Interviewer: What is the target, and what is its site like?

Designer: It is a Snf7 family protein from flowering plants (Mesangiospermae), possibly just one domain of it. The site is helical and mixes hydrophobic, polar and charged side chains.

Interviewer: Here is the target sequence: MGNTEKLLNQIMELKFTSKSLQRQARKCNKDEKSEKLKVKKAIEKGNMDGARIYAENTIRKRTEQMNYLRLASRLDAVAARLDTQAKMFTINKSMSNIVNL

The starting binder is a 122-residue nanobody: QVQLQESGGGLVQAGGSLRLSCAASGTIADIQAMGWYRQAPGKERELVAGILRVGVTKYADSVKGRFTISRDNAKNTVYLQMNSLKPEDTAVYYCAVGKEPSLFREEDMDYWGQGTQVTVSS

How should we read what follows?

Designer: Every structure and binding outcome is computed, with no experiment behind it. Numbering runs sequentially along each chain, not by an antibody scheme. Each mutant is compared with the baseline, the best design so far, and all swaps are in the binder, whose binding loops are CDR1, CDR2 and CDR3.

Interviewer: Take L103Y, in CDR3. If it were the only difference from the baseline, would predicted binding remain the same?

Designer: The starting design has no reliable placement on the target, so L103 has no known partners. No, predicted binding would decrease. The tyrosine mutant cannot be placed reliably either, so no contact explains the drop.

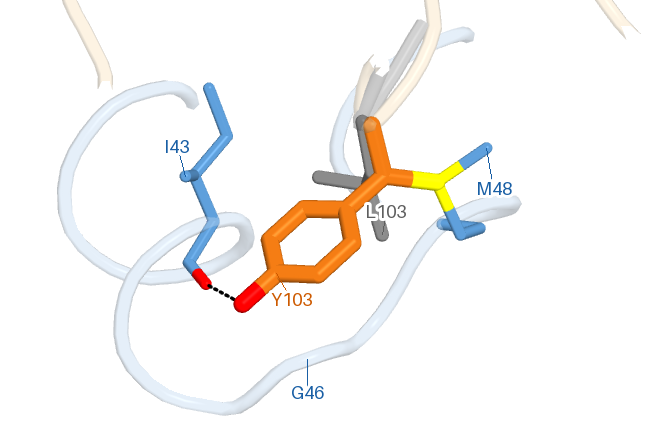
L103Y is shown with the old binder laid onto the new pose, the old side chain gray, the new one orange, and target residues I43, G46 and M48 blue. Dashes in these pictures mark polar contacts in a single prediction; a bond that most other predictions lack is treated as absent in the text.

Interviewer: In which direction does L52I, in CDR2, push binding?

Designer: What L52 touches is likewise unknown. The prediction moves downward. Isoleucine keeps leucine's size and greasiness but branches closer to the backbone. With the pose still uncertain, I can't say why that matters.

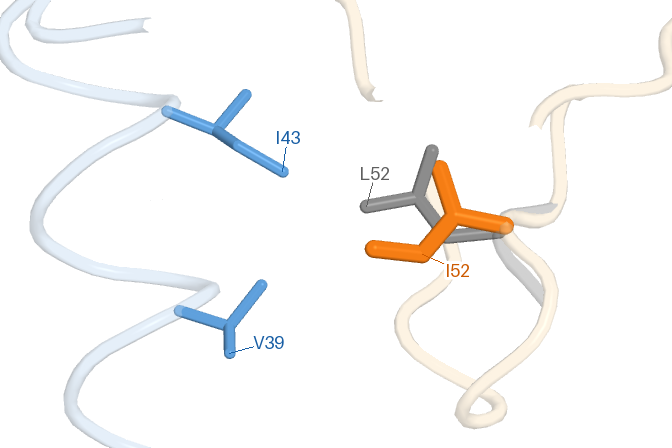
L52I is shown with target residues V39 and I43.

Interviewer: Describe the predicted consequence of R105A.

Designer: This strips a long, positive side chain with no assigned partner from CDR3. Decline. The alanine mutant finds no dependable pose, leaving the cause open.

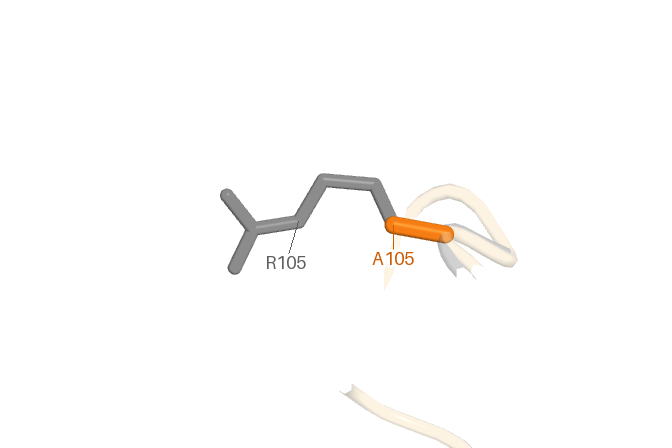
R105A is shown with no target residue close enough to draw.

Interviewer: Does P101S/L103S make this a better binder?

Designer: Neither CDR3 residue has established contacts. No, it is predicted to be a worse one, and its placement stays doubtful. The serines remove both proline's backbone restraint and leucine's hydrophobic bulk, and I can't separate those effects.

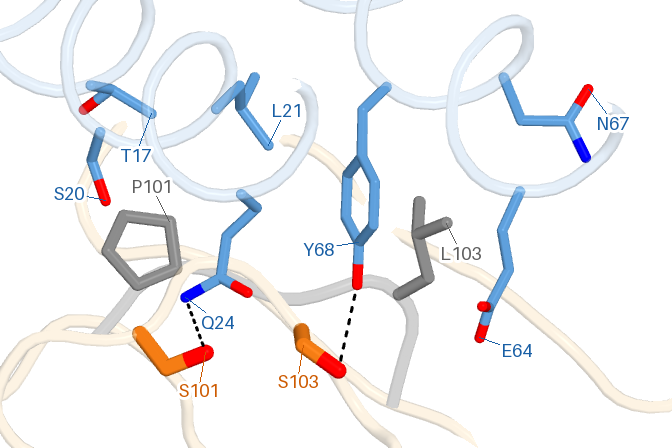
P101S/L103S is shown with target residues T17, S20, L21, Q24, E64, N67 and Y68.

Interviewer: As we decide what to keep, should the Q32D mutant bind worse than the baseline?

Designer: Q32 is in CDR1, with no known target neighbour. Yes, it is expected to bind worse. A neutral amide becomes a shorter, negative side chain, but there is no trustworthy pose to interpret.

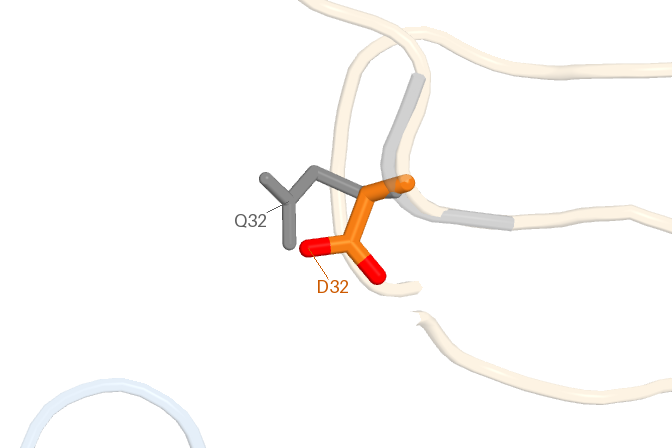
Q32D is shown without any nearby target residue.

Interviewer: Does L52I/D108G make the association less stable?

Designer: Contacts are undefined for both L52 in CDR2 and D108 in CDR3. Yes, the modelled association is less stable, and the pose remains unsettled. L52I also does worse alone, so this says little about the glycine.

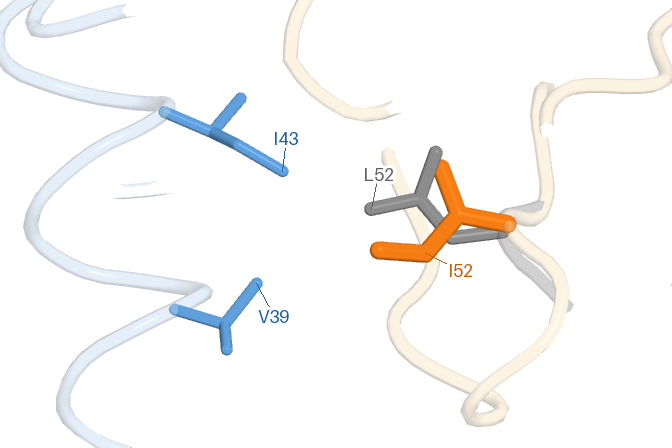
The L52I swap is shown beside target residues V39 and I43.

Interviewer: With L52T/P101Q as the only changes, would binding stay the same?

Designer: Again, neither old residue has identifiable partners. No, computed binding would fall. Both swaps put polar groups where there were nonpolar ones, but the mutant has no convincing placement, and neither can be blamed individually.

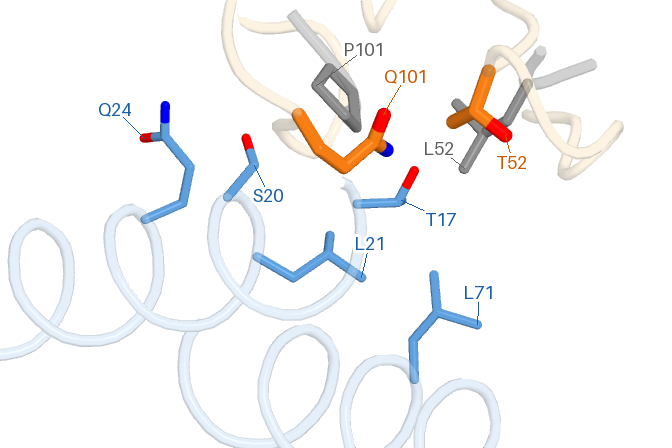
L52T/P101Q is shown with target residues T17, S20, L21, Q24 and L71.

Interviewer: Which way does R105D move binding?

Designer: This reverses a CDR3 charge whose surroundings are unresolved. Predicted binding goes down, and the pose is no clearer. Since alanine also does worse here, arginine may supply something useful, whether charge or reach.

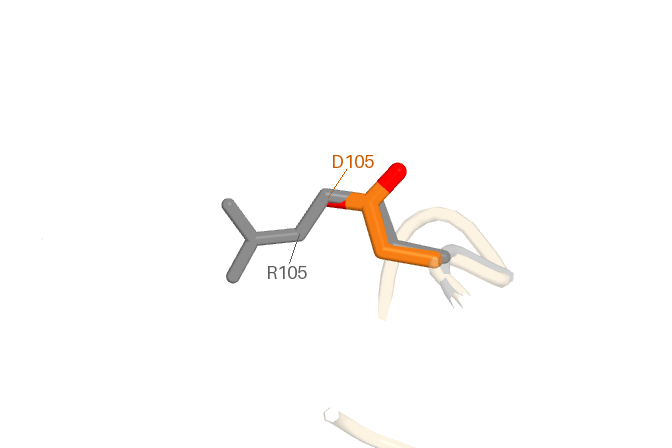
R105D is shown with no target residue in drawing range.

Interviewer: What is your a verdict on L103Q?

Designer: L103 still has no assignable contacts. The prediction is decline, again without a reliable pose. Tyrosine and glutamine both add a polar group, so this position may prefer plain hydrocarbon. The starting design remains the baseline.

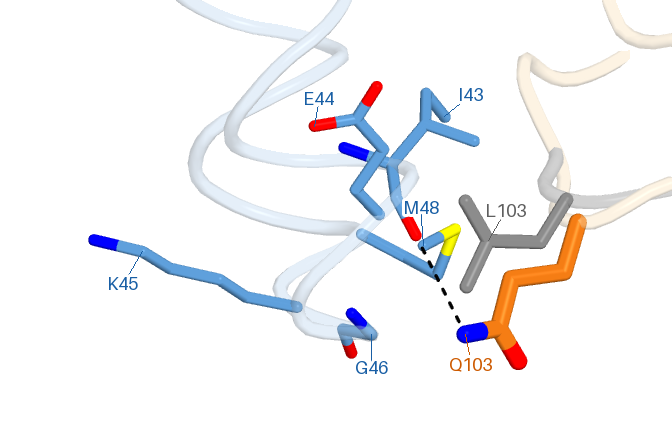
L103Q is shown with target residues I43, E44, K45, G46 and M48.

Interviewer: Does I31F/K58N make a better binder?

Designer: I31 in CDR1 and K58 in CDR2 have no known partners. Yes, it is predicted to be far better, and it becomes the baseline. The binder now has a credible pose, yet neither F31 nor N58 keeps steady contact with the target. The contacts therefore don't explain the gain, and this pair alone can't tell us which swap matters.

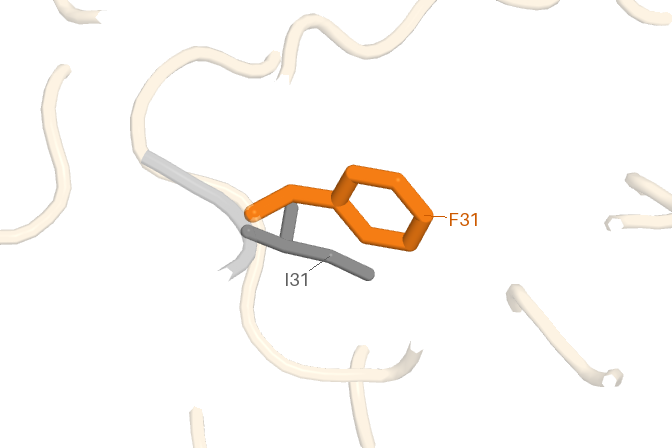
The I31F swap is shown with no target residue near enough to include.

Interviewer: Should D108E bind worse than this baseline?

Designer: D108 in CDR3 just grazes the target's Y68. No, it is expected to bind about the same. Glutamate keeps the charge, reaches one carbon farther and forms a hydrogen bond to Y68. That bond may only repay the cost of shedding water and ordering a longer side chain. D108 stays.

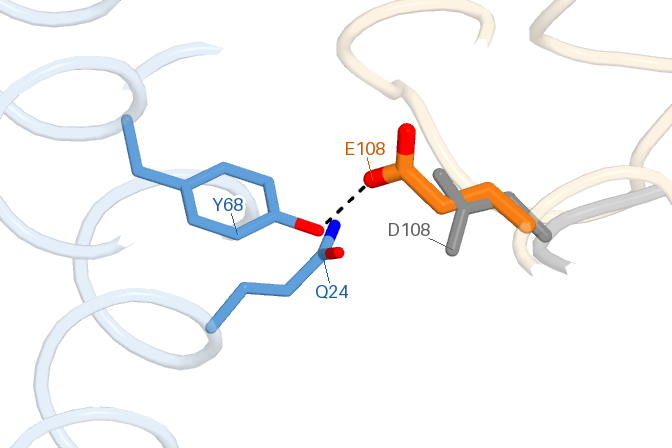
D108E is shown with target residues Q24 and Y68.

Interviewer: Does I28L/K99R destabilize the association?

Designer: Neither I28 in CDR1 nor K99 in CDR3 consistently touches the target. No, predicted stability is about the same. The replacements make no lasting contact either, and both preserve the original chemistry, which probably explains the indifference. Neither is kept.

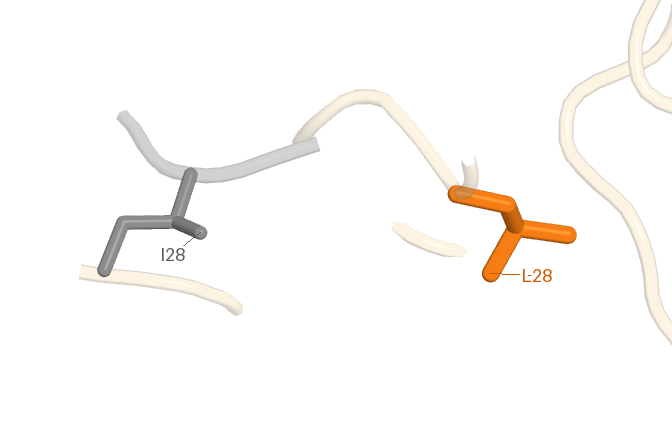
The I28L swap is shown without neighbouring target residues.

Interviewer: If R53S were the only difference, would binding hold steady?

Designer: R53 in CDR2 forms a salt bridge with the target's E13. No, predicted binding would drop sharply, and the mutant can no longer be placed with confidence. Serine is short and uncharged, so it cannot replace that ion pair. I infer that the bridge helps anchor the binder. R53 stays.

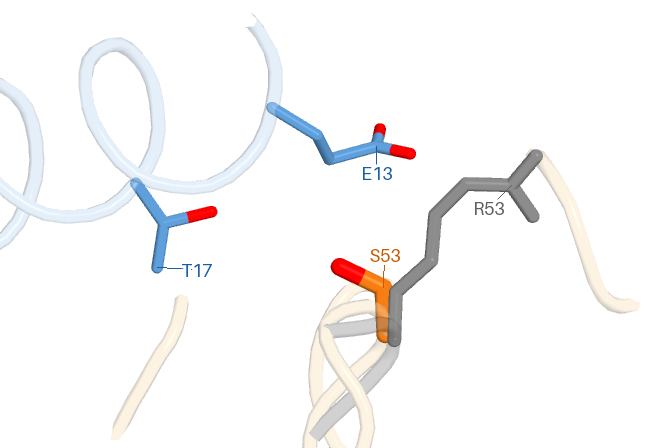
R53S is shown with target residues E13 and T17.

Interviewer: In which direction does the reversion F31I push binding?

Designer: F31 has no persistent target contact. Predicted binding stays put, and the restored isoleucine makes no regular contact either. This mutant differs from the start only by K58N, so that swap appears to account for the earlier large gain. Perhaps lysine's length or positive charge is unwelcome at the site, though the contacts don't establish that. The baseline keeps F31 and N58.

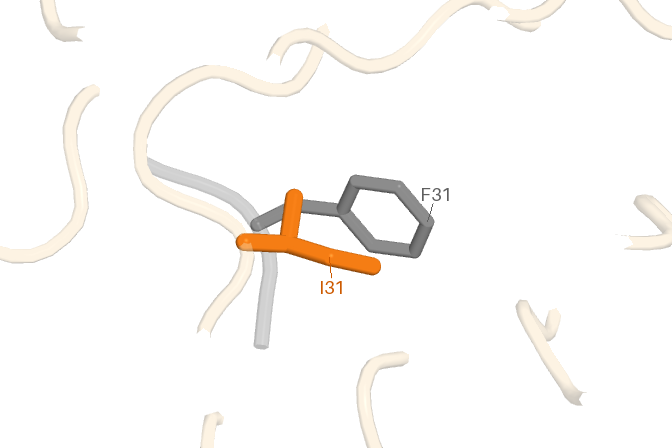
F31I is shown with no target residue close by.

Interviewer: How would you sum up L52F?

Designer: In the baseline, L52 only brushes the target's T17 and L71. The predicted result is improvement. F52 rests against target residues T17, L21, L71 and L75. Elsewhere, the binder's V56 now meets target L75, its T57 makes a backbone hydrogen bond to target R74, and its R105 hydrogen-bonds to target Y68. Its V54 loses contact with target T17.

The larger ring probably fills a mostly hydrophobic patch that leucine scarcely reaches. Isoleucine and threonine offer no extra reach, which fits, although those swaps belong to the starting background and threonine comes with a second change. L52F joins the baseline.

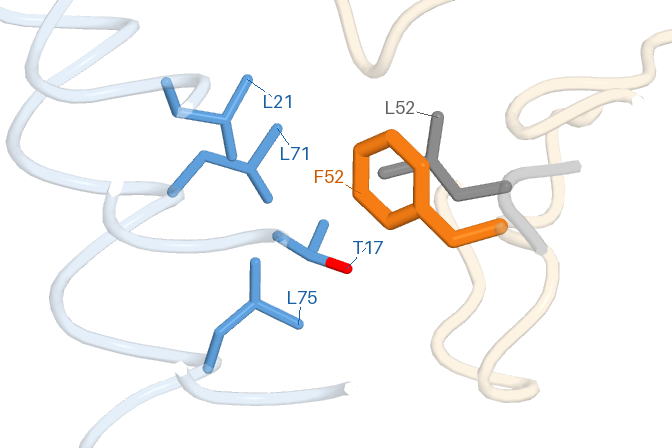
L52F is shown with target residues T17, L21, L71 and L75.

Interviewer: Does L103I make it a better binder?

Designer: L103 lies against the target's N67 and Y68. Yes, by a large predicted margin, and the swap is carried forward. I103 keeps both partners and adds target E64 and L71. The binder's R53 gains packing against target E13, and its N58 against target L71. Meanwhile, its R105 loses the hydrogen bond to Y68 and comes near the target's K61, another positive charge.

Leucine and isoleucine are the same size, so shape is the likely reason. Branching near the backbone may seat the loop more snugly without the polar groups that tyrosine, glutamine and serine bring.

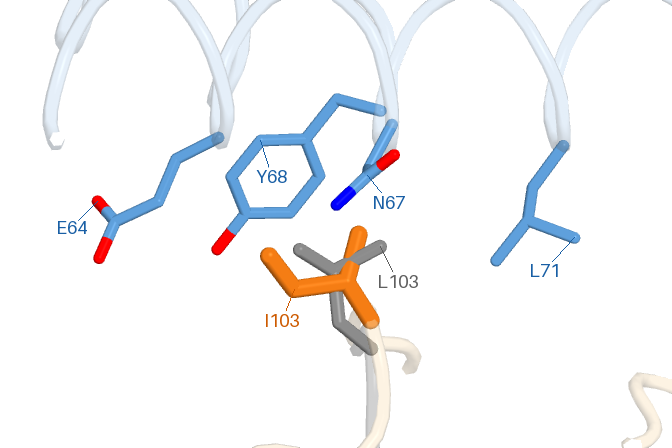
L103I is shown with target residues E64, N67, Y68 and L71.

Interviewer: Should I28L on its own bind worse than the baseline?

Designer: I28 still has no regular partner on the target. No, the prediction is about the same. L28 finds no partner either, and although the binder's R53 loses its packing against target E13, that seems to cost little. The baseline keeps I28.

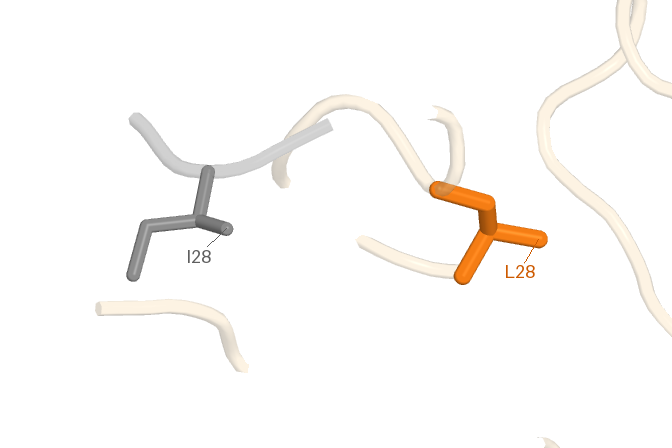
I28L is shown with no target residue close enough to appear.

Interviewer: Does S102Y make the association less stable?

Designer: S102 in CDR3 lightly touches the target's L21, Q24, Y68 and L71. Yes, the modelled association becomes far less stable, and no reliable pose remains. Serine seems to occupy a tight space among those residues, where a tyrosine ring could force the loop away. Light contact need not mean there is room to grow. S102 stays.

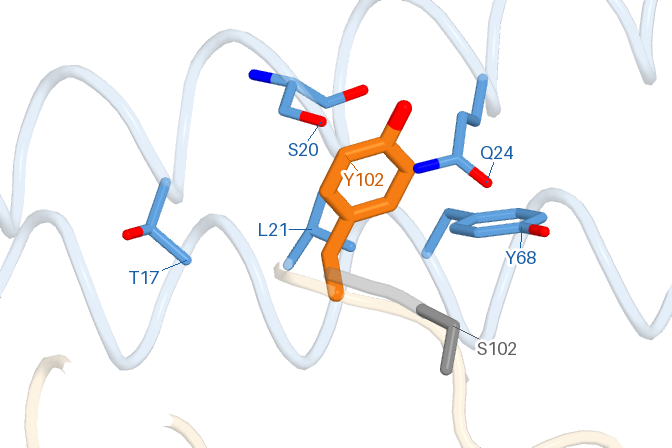
S102Y is shown with target residues T17, S20, L21, Q24 and Y68.

Interviewer: Which design comes out best overall?

Designer: The one carrying I31F/L52F/K58N/L103I. It is predicted to bind far better than the start, with a confidently modelled interface.

Its sequence is: QVQLQESGGGLVQAGGSLRLSCAASGTIADFQAMGWYRQAPGKERELVAGIFRVGVTNYADSVKGRFTISRDNAKNTVYLQMNSLKPEDTAVYYCAVGKEPSIFREEDMDYWGQGTQVTVSS

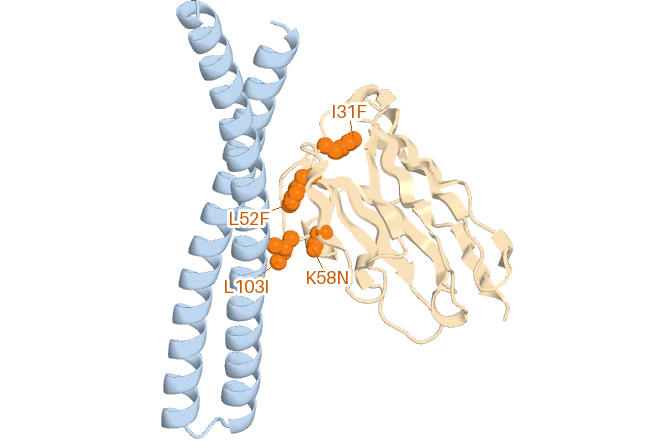
The whole final complex is shown with the target pale blue, the binder pale orange, and the side chains changed by I31F/L52F/K58N/L103I as orange spheres.

Interviewer: What does this target want from a binder?

Designer: The predictions favor an interface carried by CDR2 and CDR3, with hydrophobic packing supported by salt bridges. In CDR2, that means an aromatic F52 against target T17, L21, L71 and L75, and a long, positive R53 paired with target E13. The binder's V54 covers target E13 and L14, V56 meets target L75, and T57 makes a backbone hydrogen bond to target R74. Position 58 does better with neutral asparagine than with lysine.

In CDR3, they favor a small residue at 102 and a branched, nonpolar I103, which shares target L71 with the binder's F104. P101 lies against target T17, S20 and L21, with a backbone hydrogen bond to Q24. R105 forms a salt bridge with target E64. Two like-charge pairs remain, binder R105 near target K61 and binder E107 near target E64, and their cost is unknown.

The swaps at binder positions 28, 31 and 99, and D108E, appear to matter little. The predictions argue against trading R53 for serine, restoring lysine at 58 or crowding 102 with a large ring. On the less certain evidence of the starting background, they also discourage polar side chains at 103, isoleucine at 52, aspartate at 32, and alanine or aspartate at 105.